# Side-chain substitutions in a nanobody directed at a Bacteroidota protein

The target was a carboxypeptidase regulatory-like domain-containing protein from Bacteroidota, possibly a single domain of it. The binder was a 115-residue nanobody.

Target sequence: MKNLTKNYLLLLLTFFILGKVDAQNSRTSTNDTVKLKSSVPFDSNAAKLSLDEGNSTIKGRISLTLPPADGAKTFYGSNLKVYLMPVTPYLLDFLELRKQEDPKRLKFAYLSPQAWKYRLEAMSNGAGEFAFYHMKPGKYYLEVYFPWQYSGYDNQYVGSEGNTDYYEKQYFKNNYDQMLSKMVEIKKDGSTEKVKLHKFVVGRR

Starting nanobody: QVQLVESGGGLVQAGGSLRLSCAASGFTGSFKAMAWYRQAPGKEREWVAAIARKGGPIKYADSVKGRFTISRDNAKNTVYLQMNSLKPEDTAVYYCYVLLFVEYWGQGTQVTVSA

Predicted structure:
Amino acid sequence: MKNLTKNYLLLLLTFFILGKVDAQNSRTSTNDTVKLKSSVPFDSNAAKLSLDEGNSTIKGRISLTLPPADGAKTFYGSNLKVYLMPVTPYLLDFLELRKQEDPKRLKFAYLSPQAWKYRLEAMSNGAGEFAFYHMKPGKYYLEVYFPWQYSGYDNQYVGSEGNTDYYEKQYFKNNYDQMLSKMVEIKKDGSTEKVKLHKFVVGRR
Amino acid sequence: QVQLVESGGGLVQAGGSLRLSCAASGFTGSFKAMAWYRQAPGKEREWVAAIARKGGPIKYADSVKGRFTISRDNAKNTVYLQMNSLKPEDTAVYYCYVLLFVEYWGQGTQVTVSA
Repeated sequence: MKNLTKNYLLLLLTFFILGKVDAQNSRTSTNDTVKLKSSVPFDSNAAKLSLDEGNSTIKGRISLTLPPADGAKTFYGSNLKVYLMPVTPYLLDFLELRKQEDPKRLKFAYLSPQAWKYRLEAMSNGAGEFAFYHMKPGKYYLEVYFPWQYSGYDNQYVGSEGNTDYYEKQYFKNNYDQMLSKMVEIKKDGSTEKVKLHKFVVGRR
Repeated sequence: QVQLVESGGGLVQAGGSLRLSCAASGFTGSFKAMAWYRQAPGKEREWVAAIARKGGPIKYADSVKGRFTISRDNAKNTVYLQMNSLKPEDTAVYYCYVLLFVEYWGQGTQVTVSA
């Protein structure tokens, strides 16, 4: 009888050790990817039970808002896939590992395929609204990626004539996703919980 | 469901060029990271190049630096590998890799570089 927990821990230790040692091998010469994986056991039965049918609803809206200096305009996230996962000790540890991510070192947190399996998905509508029906009381984690384009211009100095300086607008567009997330607790069966997946952003659109 | 479709492999003479593409579908944002790996016959799969979200850090294996260029088109969720000055040693099955919550791997595309 093999101890799967023991073998899993050995694989984790070997991975971290190999990550440091692999810096010199033929696969990579400078950096290798660093995989942050939780060692907290995933309770698939608890996750499955959390996703059984109940009588509650989570309703929400996805939005980004410009700061007041830019007119405080709000953009709704239409046709976006919202992920819902039951809160488990495994998920909480994964979210802590995410805080240790370092893209410059290709250092990222990963979910196990087993944990990923126990999720719900919903699509937002044209007004950025989404819902999860038939939910049980419990704690849930919601996440969505909102593609965002920031655009503007800088006044670039281009020369002088006499005492007059001349400037030219130099336009740019930058694309980056906004990750929006929230913890939601349903305390009573039959309730409707309202949630905002919201962030303030920079931009001119 | 996330799906990866690789293309652009084939047979080329040494010194030639190929461009690999990997189109990802089933996700409505941009992936956290995208990469290419390769596996030559009888060898272990090795990392070739990676690019992080927002056109962030780009990294290459030493064996391909200066010859290969990775890029991504976030609007299409597509990663590219431009391979120049190809050598017979570059002969391998090339695998697309993407990361969001979990890792996703492509089916692989064959690249063969003849002497």

The target site comprised strand residues, including Tyr83, Phe108, Tyr110, Glu143 and Tyr145, helical residues such as Trp116, and a loop bearing Pro103, Lys104 and Leu106. Numbering is sequential along each chain and follows no antibody scheme.

All structures and outcomes were computed, and none was tested experimentally. Each variant was built on and compared with the incumbent, the best design up to that point. All substitutions were in the binder.

## 1. Phe101Ile/Glu103Gly/Tyr104Arg

In this variant, predicted recognition of the target was much poorer, and no reliable complex emerged. In CDR3, Phe101 had lain against target Tyr83, Met85, Leu111, Trp116, Glu143 and Tyr145. Glu103 had formed a salt bridge with target Lys35, and Tyr104 a hydrogen bond with target Trp116. Removing all three side chains probably stripped the loop of its anchorage.

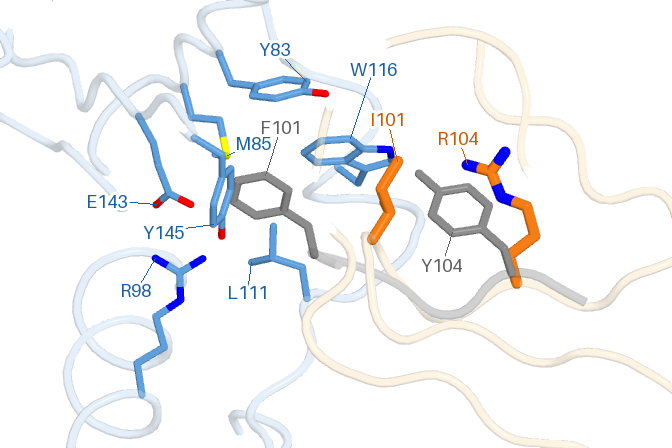
Phe101Ile and Tyr104Arg laid onto the earlier pose near target Tyr83, Trp116 and Tyr145, with old side chains gray, new ones orange and target residues blue. Dashes in these pictures mark polar contacts in a single prediction; the discussion ignores those that don't recur across predictions.

## 2. Ser30Asn/Pro57Thr

This form was predicted to grip the target more tightly and became the incumbent. In CDR1, residue 30 exchanged hydrogen bonds with target Asp177 for contact with target Tyr145, which binder Leu100 and Phe101 relinquished. In CDR2, Thr57 kept proline's contact with target Lys104 but not Pro103. These changes did not readily explain the gain.

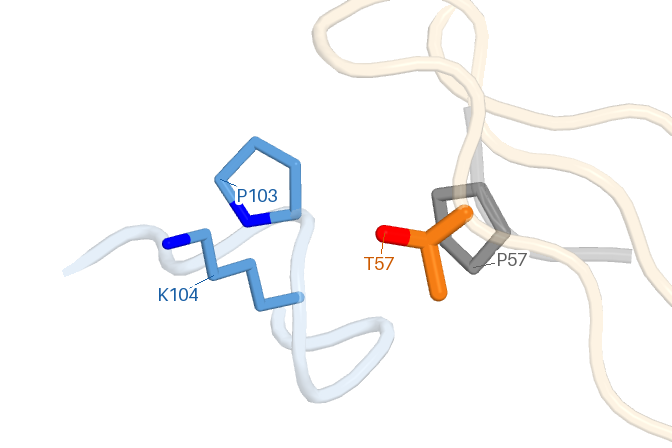
Pro57Thr beside target Pro103 and Lys104.

## 3. Gly26Trp/Ala52Leu/Phe101Leu

These substitutions probably left the binder attached far less tightly. Trp26 lost glycine's backbone hydrogen bond to target Lys81, and Leu52 only grazed target Pro103 and Leu106. Leu101 reached target Phe94 but lost Tyr83 and Met85, and the binder shifted. Leucine, though hydrophobic, may have lacked the broad ring face needed here.

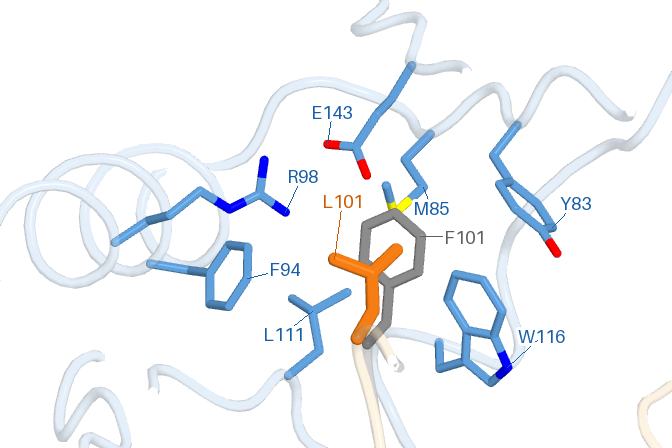
Phe101Leu among target Tyr83, Met85, Phe94 and Trp116.

## 4. Ala52Ile/Lys59Asn/Phe101Met

Modelled recognition was much poorer in this variant. Ile52 made fuller contact than alanine with target Pro103, Leu106 and Phe108, but the shorter Asn59 hardly reached Leu106, and binder Thr57 left target Lys104. Met101 gained target Phe94 and Arg98 while losing Tyr83 and Leu111 packing. A flexible chain may have been a poor replacement for the ring.

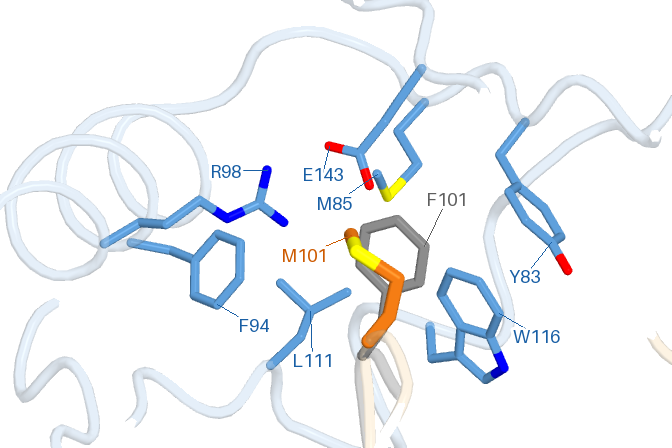
Phe101Met with target Tyr83, Phe94, Arg98 and Leu111.

## 5. Ala50Tyr/Val102Phe

This form was expected to grip far less tightly and could not be placed with confidence. Ala50 had sat at the edge of target Leu106, and Val102 against target Leu111 and Trp116. Either new ring could have crowded a space suited to a small side chain.

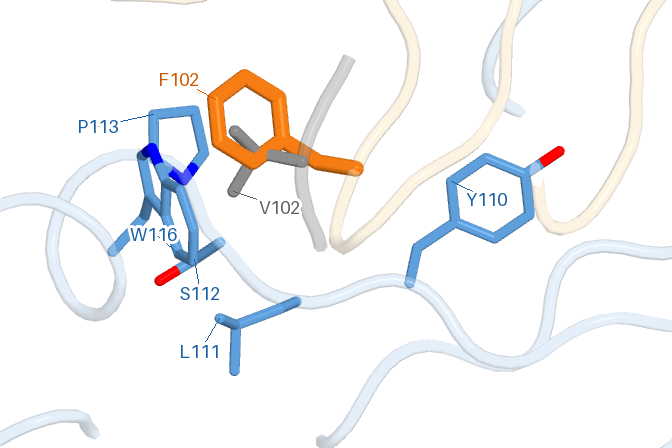
Val102Phe near target Leu111, Pro113 and Trp116.

## 6. Asn30Asp/Leu99Gln/Glu103Asp

This combination probably weakened binding greatly. Asp30 retained target Tyr145, and Asp103 retained target Lys35 and Tyr110. Gln99 kept Tyr110 but traded leucine's contact with target Phe108 for a hydrogen bond to the target Ala109 backbone, and the pose moved. A polar amide beside two aromatic rings was a plausible liability.

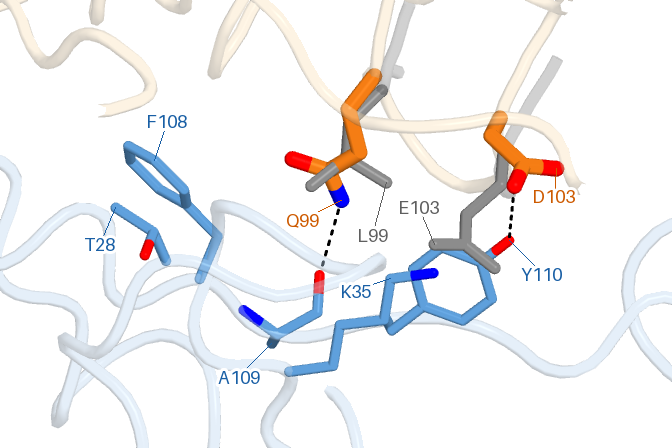
Glu103Asp and Leu99Gln near target Lys35, Phe108, Ala109 and Tyr110.

## 7. Asn30Tyr/Glu103Leu

Predicted recognition was poorer in this variant. Tyr30 added target Met179 to the existing Tyr145 contact. Leu103 lost both the salt bridge to target Lys35 and the contact with Tyr110, meeting target Phe15 instead as the binder moved. The new hydrophobic contacts apparently did not repay the lost charge pair.

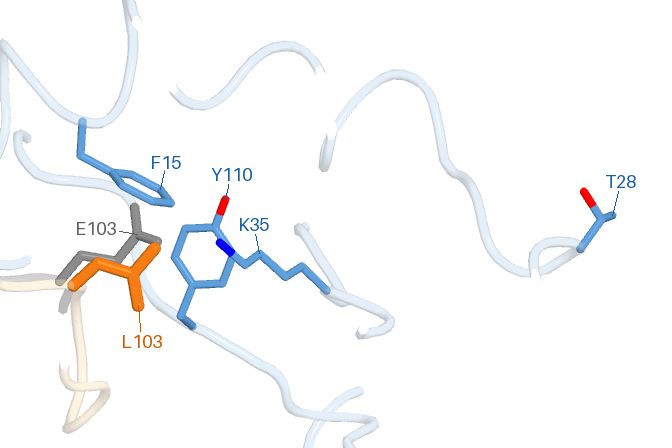
Glu103Leu with target Phe15, Lys35 and Tyr110.

## 8. Ile58Thr/Leu100Ser/Phe101Tyr

This form was predicted to hold the target more tightly and replaced the incumbent. Tyr101 lost target Met85 but kept its other partners and hydrogen-bonded to target Glu143. Thr58 newly brushed target Leu106, while Ser100 gave up a marginal contact with target Tyr83.

In the shifted pose, binder Thr28 met target Lys81 and hydrogen-bonded to Tyr83, and binder Lys32 bonded to the target Ala109 backbone. The added polar contacts may have helped, but no substitution could be credited alone.

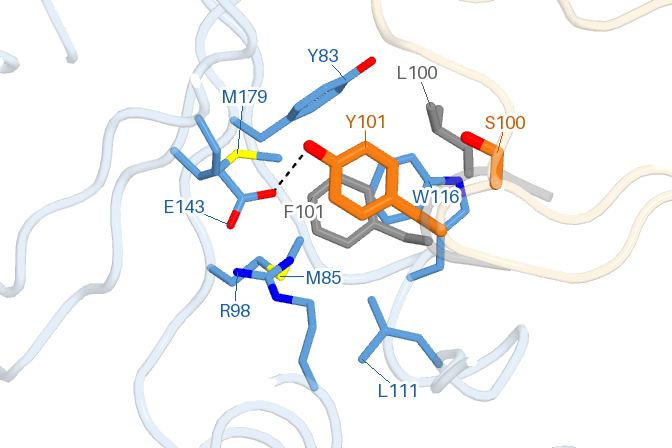
Phe101Tyr and Leu100Ser near target Tyr83, Met85, Trp116 and Glu143.

## 9. Ala52Phe/Leu99Phe/Tyr101Val

These changes probably left binding far weaker, as no dependable pose was found. Ala52 had rested against target Pro103, and Leu99 against target Phe108 and Tyr110, so rings may have overfilled both sites. Valine could neither match the reach of Tyr101 nor hydrogen-bond to target Glu143.

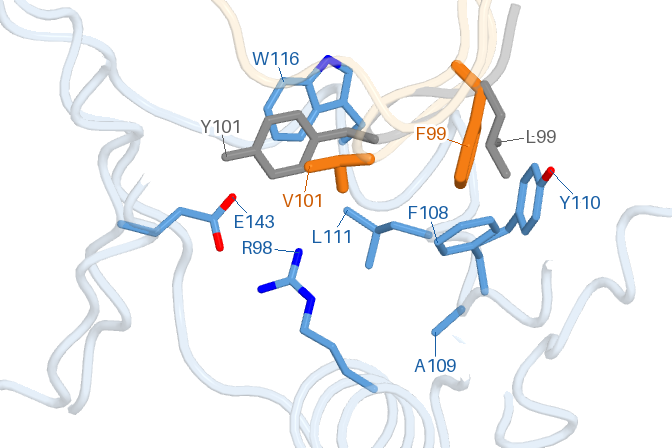
Tyr101Val and Leu99Phe near target Phe108, Tyr110, Trp116 and Glu143.

## 10. Gly29Phe/Ile51Lys/Lys54Trp

Computed recognition was much poorer in this variant, which had no credible binding orientation. The original residues had only skimmed target Tyr145, Leu106 and Pro103, respectively, so lost contacts explained little. Added bulk, or a charge at the usually inward-facing position 51, may have distorted the binder's loops.

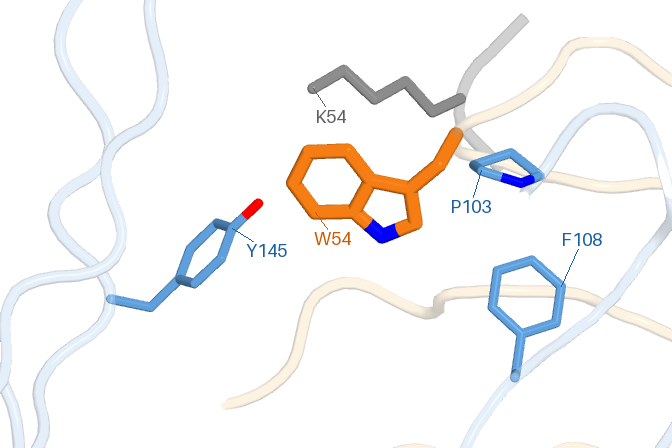
Lys54Trp laid onto the earlier pose near target Pro103, Phe108 and Tyr145.

## 11. Ile51Val/Tyr97Phe/Leu99Asn

This form was predicted to grip less tightly. Val51 remained peripheral to target Leu106, and Phe97 settled against target Tyr110, whereas tyrosine had only brushed Lys35. Asn99 kept target Tyr110 but lost Phe108, as glutamine had. That loss may have outweighed new bonds from binder Lys59 to the target Asp32 backbone and from binder Glu103 to target Lys37.

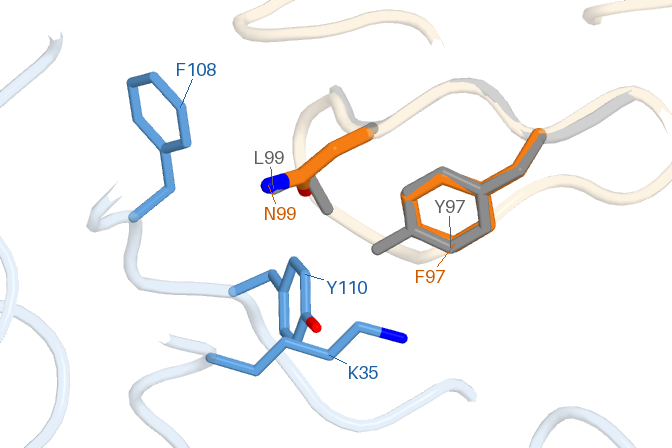
Leu99Asn and Tyr97Phe near target Lys35, Phe108 and Tyr110, with the old binder laid onto the new pose.

## 12. Thr28Arg/Lys59Tyr

This pair probably loosened binding substantially. Arg28 abandoned threonine's contacts with target Lys81 and Tyr83 for a hydrogen bond to the target Asn79 backbone. Tyr59 kept target Leu106 and bonded to the Pro103 and Lys104 backbone, but lost Asp32. The pose changed and binder Thr57 left target Lys104, suggesting that the new bonds came at the expense of the existing fit.

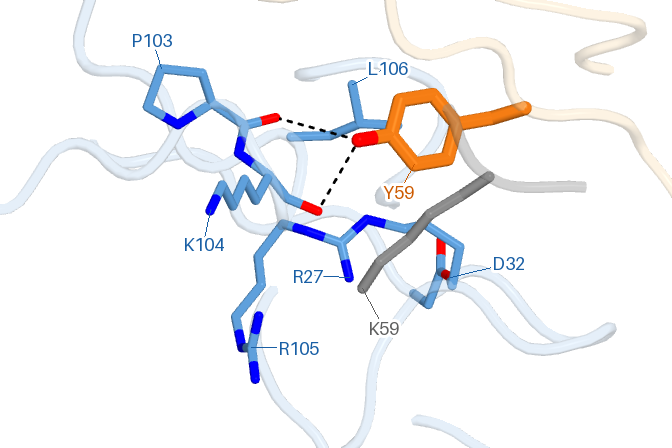
Lys59Tyr with target Asp32, Pro103, Lys104 and Leu106.

## 13. Thr57Glu/Leu99Tyr/Tyr101Arg

In this variant, predicted recognition was much poorer despite several new bonds. Glu57 retained target Lys104, and Tyr99 added hydrogen bonds to the target Ala109 and Tyr110 backbone. Arg101 formed a salt bridge with target Glu143 but lay near target Arg98, where repulsion may have offset it. Binder Thr28 and Lys32 also lost their hydrogen bonds to target Tyr83 and Ala109.

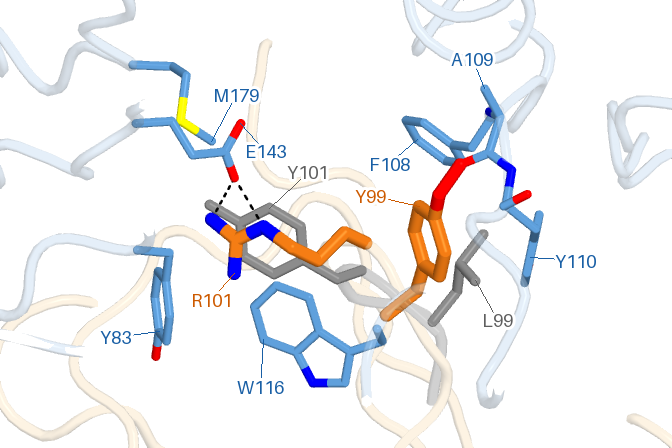
Tyr101Arg and Leu99Tyr near target Ala109, Tyr110, Trp116 and Glu143.

## 14. Ala50Asn/Lys59Tyr/Leu99Val

This form was modelled as gripping far less tightly. Asn50 engaged target Leu106 and the Pro103 backbone more than alanine had, and Val99 kept both of leucine's aromatic partners. Tyr59 exchanged target Asp32 and Leu106 for Lys104. The binder shifted, separating its Trp47 from target Asp32 and its Ala52 from target Pro103, which suggested that larger CDR2 side chains had disturbed its seating.

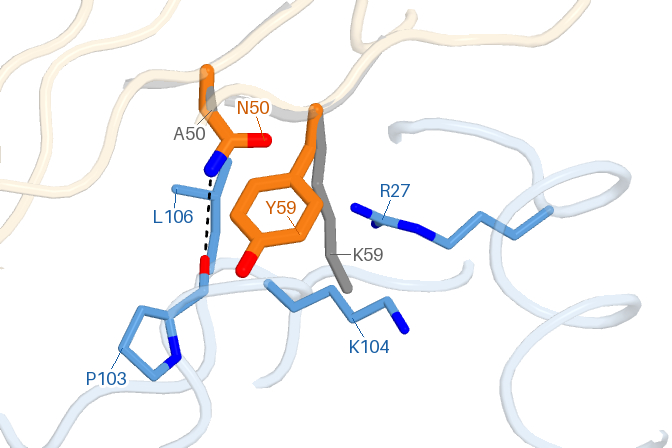
Lys59Tyr and Ala50Asn near target Pro103, Lys104 and Leu106, with the old binder laid onto the new pose.

## 15. Gly26Gln/Ala33Leu/Tyr101Phe

These substitutions probably tightened binding, and the variant became the incumbent. Gln26 made glancing contact with target Lys81, and Leu33 offered target Phe108 more hydrophobic surface than alanine had. Phe101 gave up the hydrogen bond to target Glu143 but gained Met85 and Phe94, so the hydroxyl appeared dispensable. Binder Thr57 gained target Leu106, while binder Thr28 lost its firm contacts with target Lys81 and Tyr83.

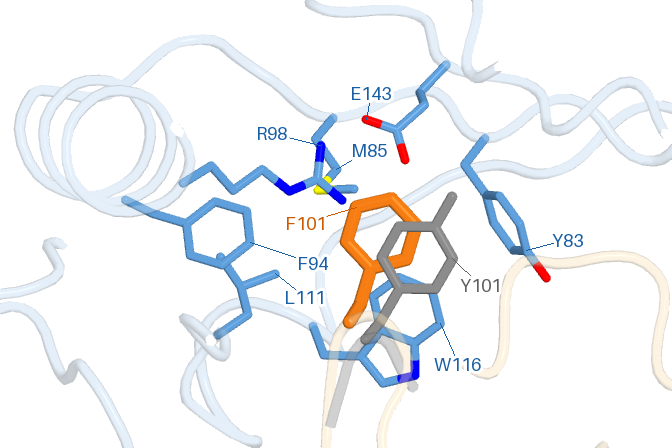
Tyr101Phe among target Met85, Phe94, Trp116 and Glu143.

## 16. Gly29Arg/Leu33Val/Ser100Gln

Predicted recognition was poorer in this variant. Arg29 engaged target Tyr145 and Pro147, where glycine had made little contact, and Gln100 newly grazed target Tyr83. Val33 still met target Phe108, though perhaps less fully than leucine. The contacts did not clearly explain the decline.

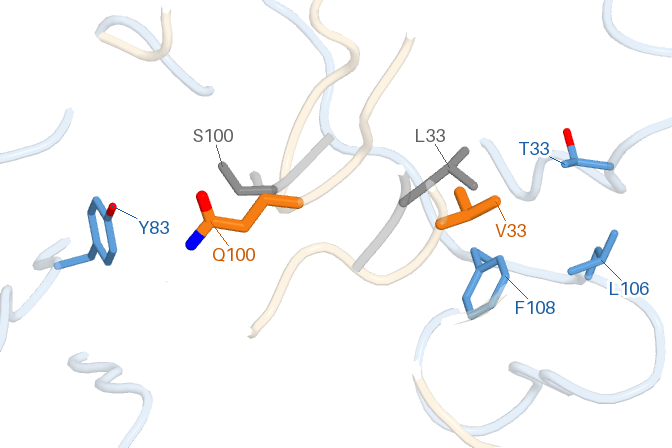
Leu33Val and Ser100Gln near target Tyr83, Leu106 and Phe108.

## 17. Gly29Ala/Tyr97Arg/Val102Lys

This form was expected to grip far less tightly, and its placement was unresolved. Gly29 and Tyr97 had lightly contacted target Tyr145 and Lys35, respectively. Arg97 may have been repelled by that lysine, while Lys102 put a charge where valine had fitted against the hydrophobic target residues Leu111 and Trp116.

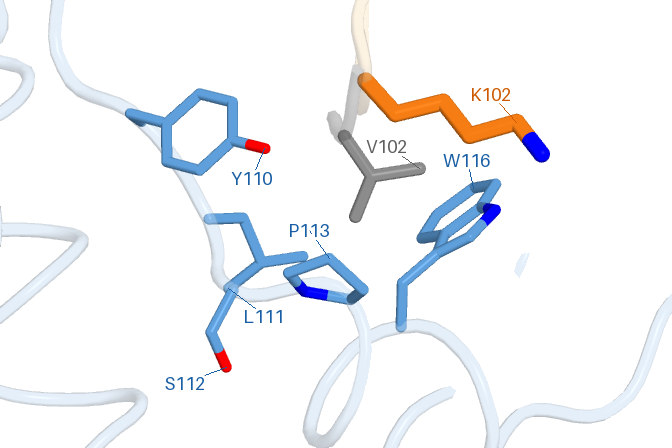
Val102Lys near target Leu111, Pro113 and Trp116.

## 18. Thr28Met/Arg53Leu/Ser100Asp

This combination probably left the binder attached less tightly. Met28 lost threonine's light contacts with target Lys81, Tyr83 and Tyr145, and Asp100 only brushed target Ala109. Leu53 could not reproduce arginine's hydrogen bond to target Tyr145, a plausible cost that a new contact between binder Leu33 and target Leu106 did not offset.

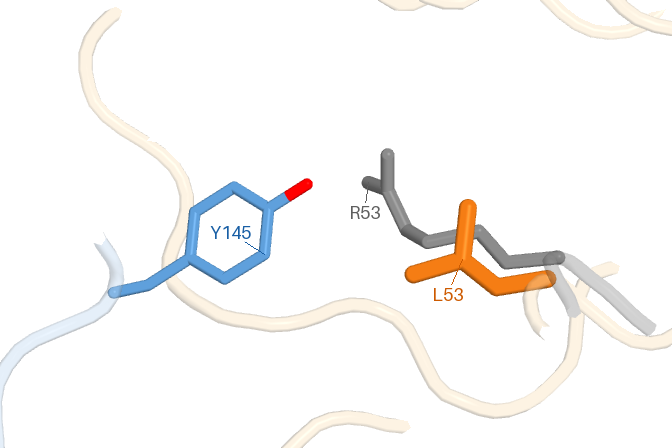
Arg53Leu beside target Tyr145.

## Final design and requirements of the site

Variant 15 was the best design overall, with a confidently modelled interface and far better predicted binding than the starting nanobody. It carried Gly26Gln/Ser30Asn/Ala33Leu/Pro57Thr/Ile58Thr/Leu100Ser, with position 101 restored to phenylalanine.

Final nanobody: QVQLVESGGGLVQAGGSLRLSCAASQFTGNFKLMAWYRQAPGKEREWVAAIARKGGTTKYADSVKGRFTISRDNAKNTVYLQMNSLKPEDTAVYYCYVLSFVEYWGQGTQVTVSA

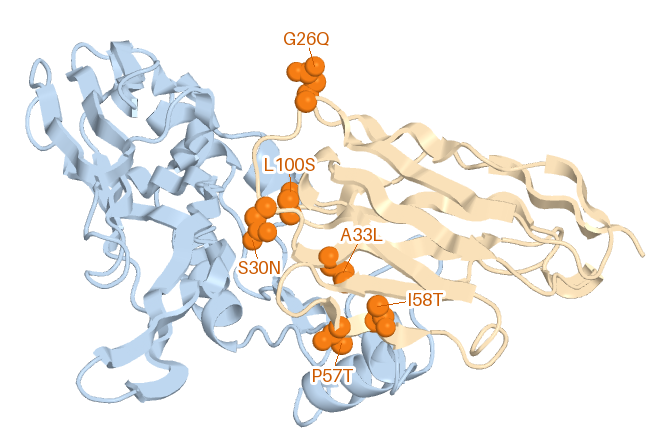
The final complex, with the target pale blue, the binder pale orange and side chains that differ from the start as orange spheres.

Because substitutions were always combined, preferences at individual positions remained inferences. The predictions favored a CDR3 anchored by phenylalanine or tyrosine at binder position 101, set among target Tyr83, Leu111, Trp116 and Glu143 and paired backbone to backbone with Leu111. Around it they favored Leu99 against target Phe108 and Tyr110, a compact hydrophobic Val102 against target Leu111 and Trp116, and an acidic Glu103 opposite target Lys35.

In the other binder loops, the predictions favored Leu33 against target Phe108, Asn30 and a hydrogen-bonding Arg53 at target Tyr145, and Thr57 and Lys59 along the target loop bearing Lys104 and Leu106. Binder Lys32, never varied, paired with target Glu101.

The predictions disfavored variants with aliphatic or charged residues at binder position 101, any tested replacement of Leu99, a ring or charge at 102, enlargement of Gly29, Ala50 or Ala52, or tyrosine at 59. Extra hydrogen bonds and salt bridges were not in themselves a sign of tighter predicted binding.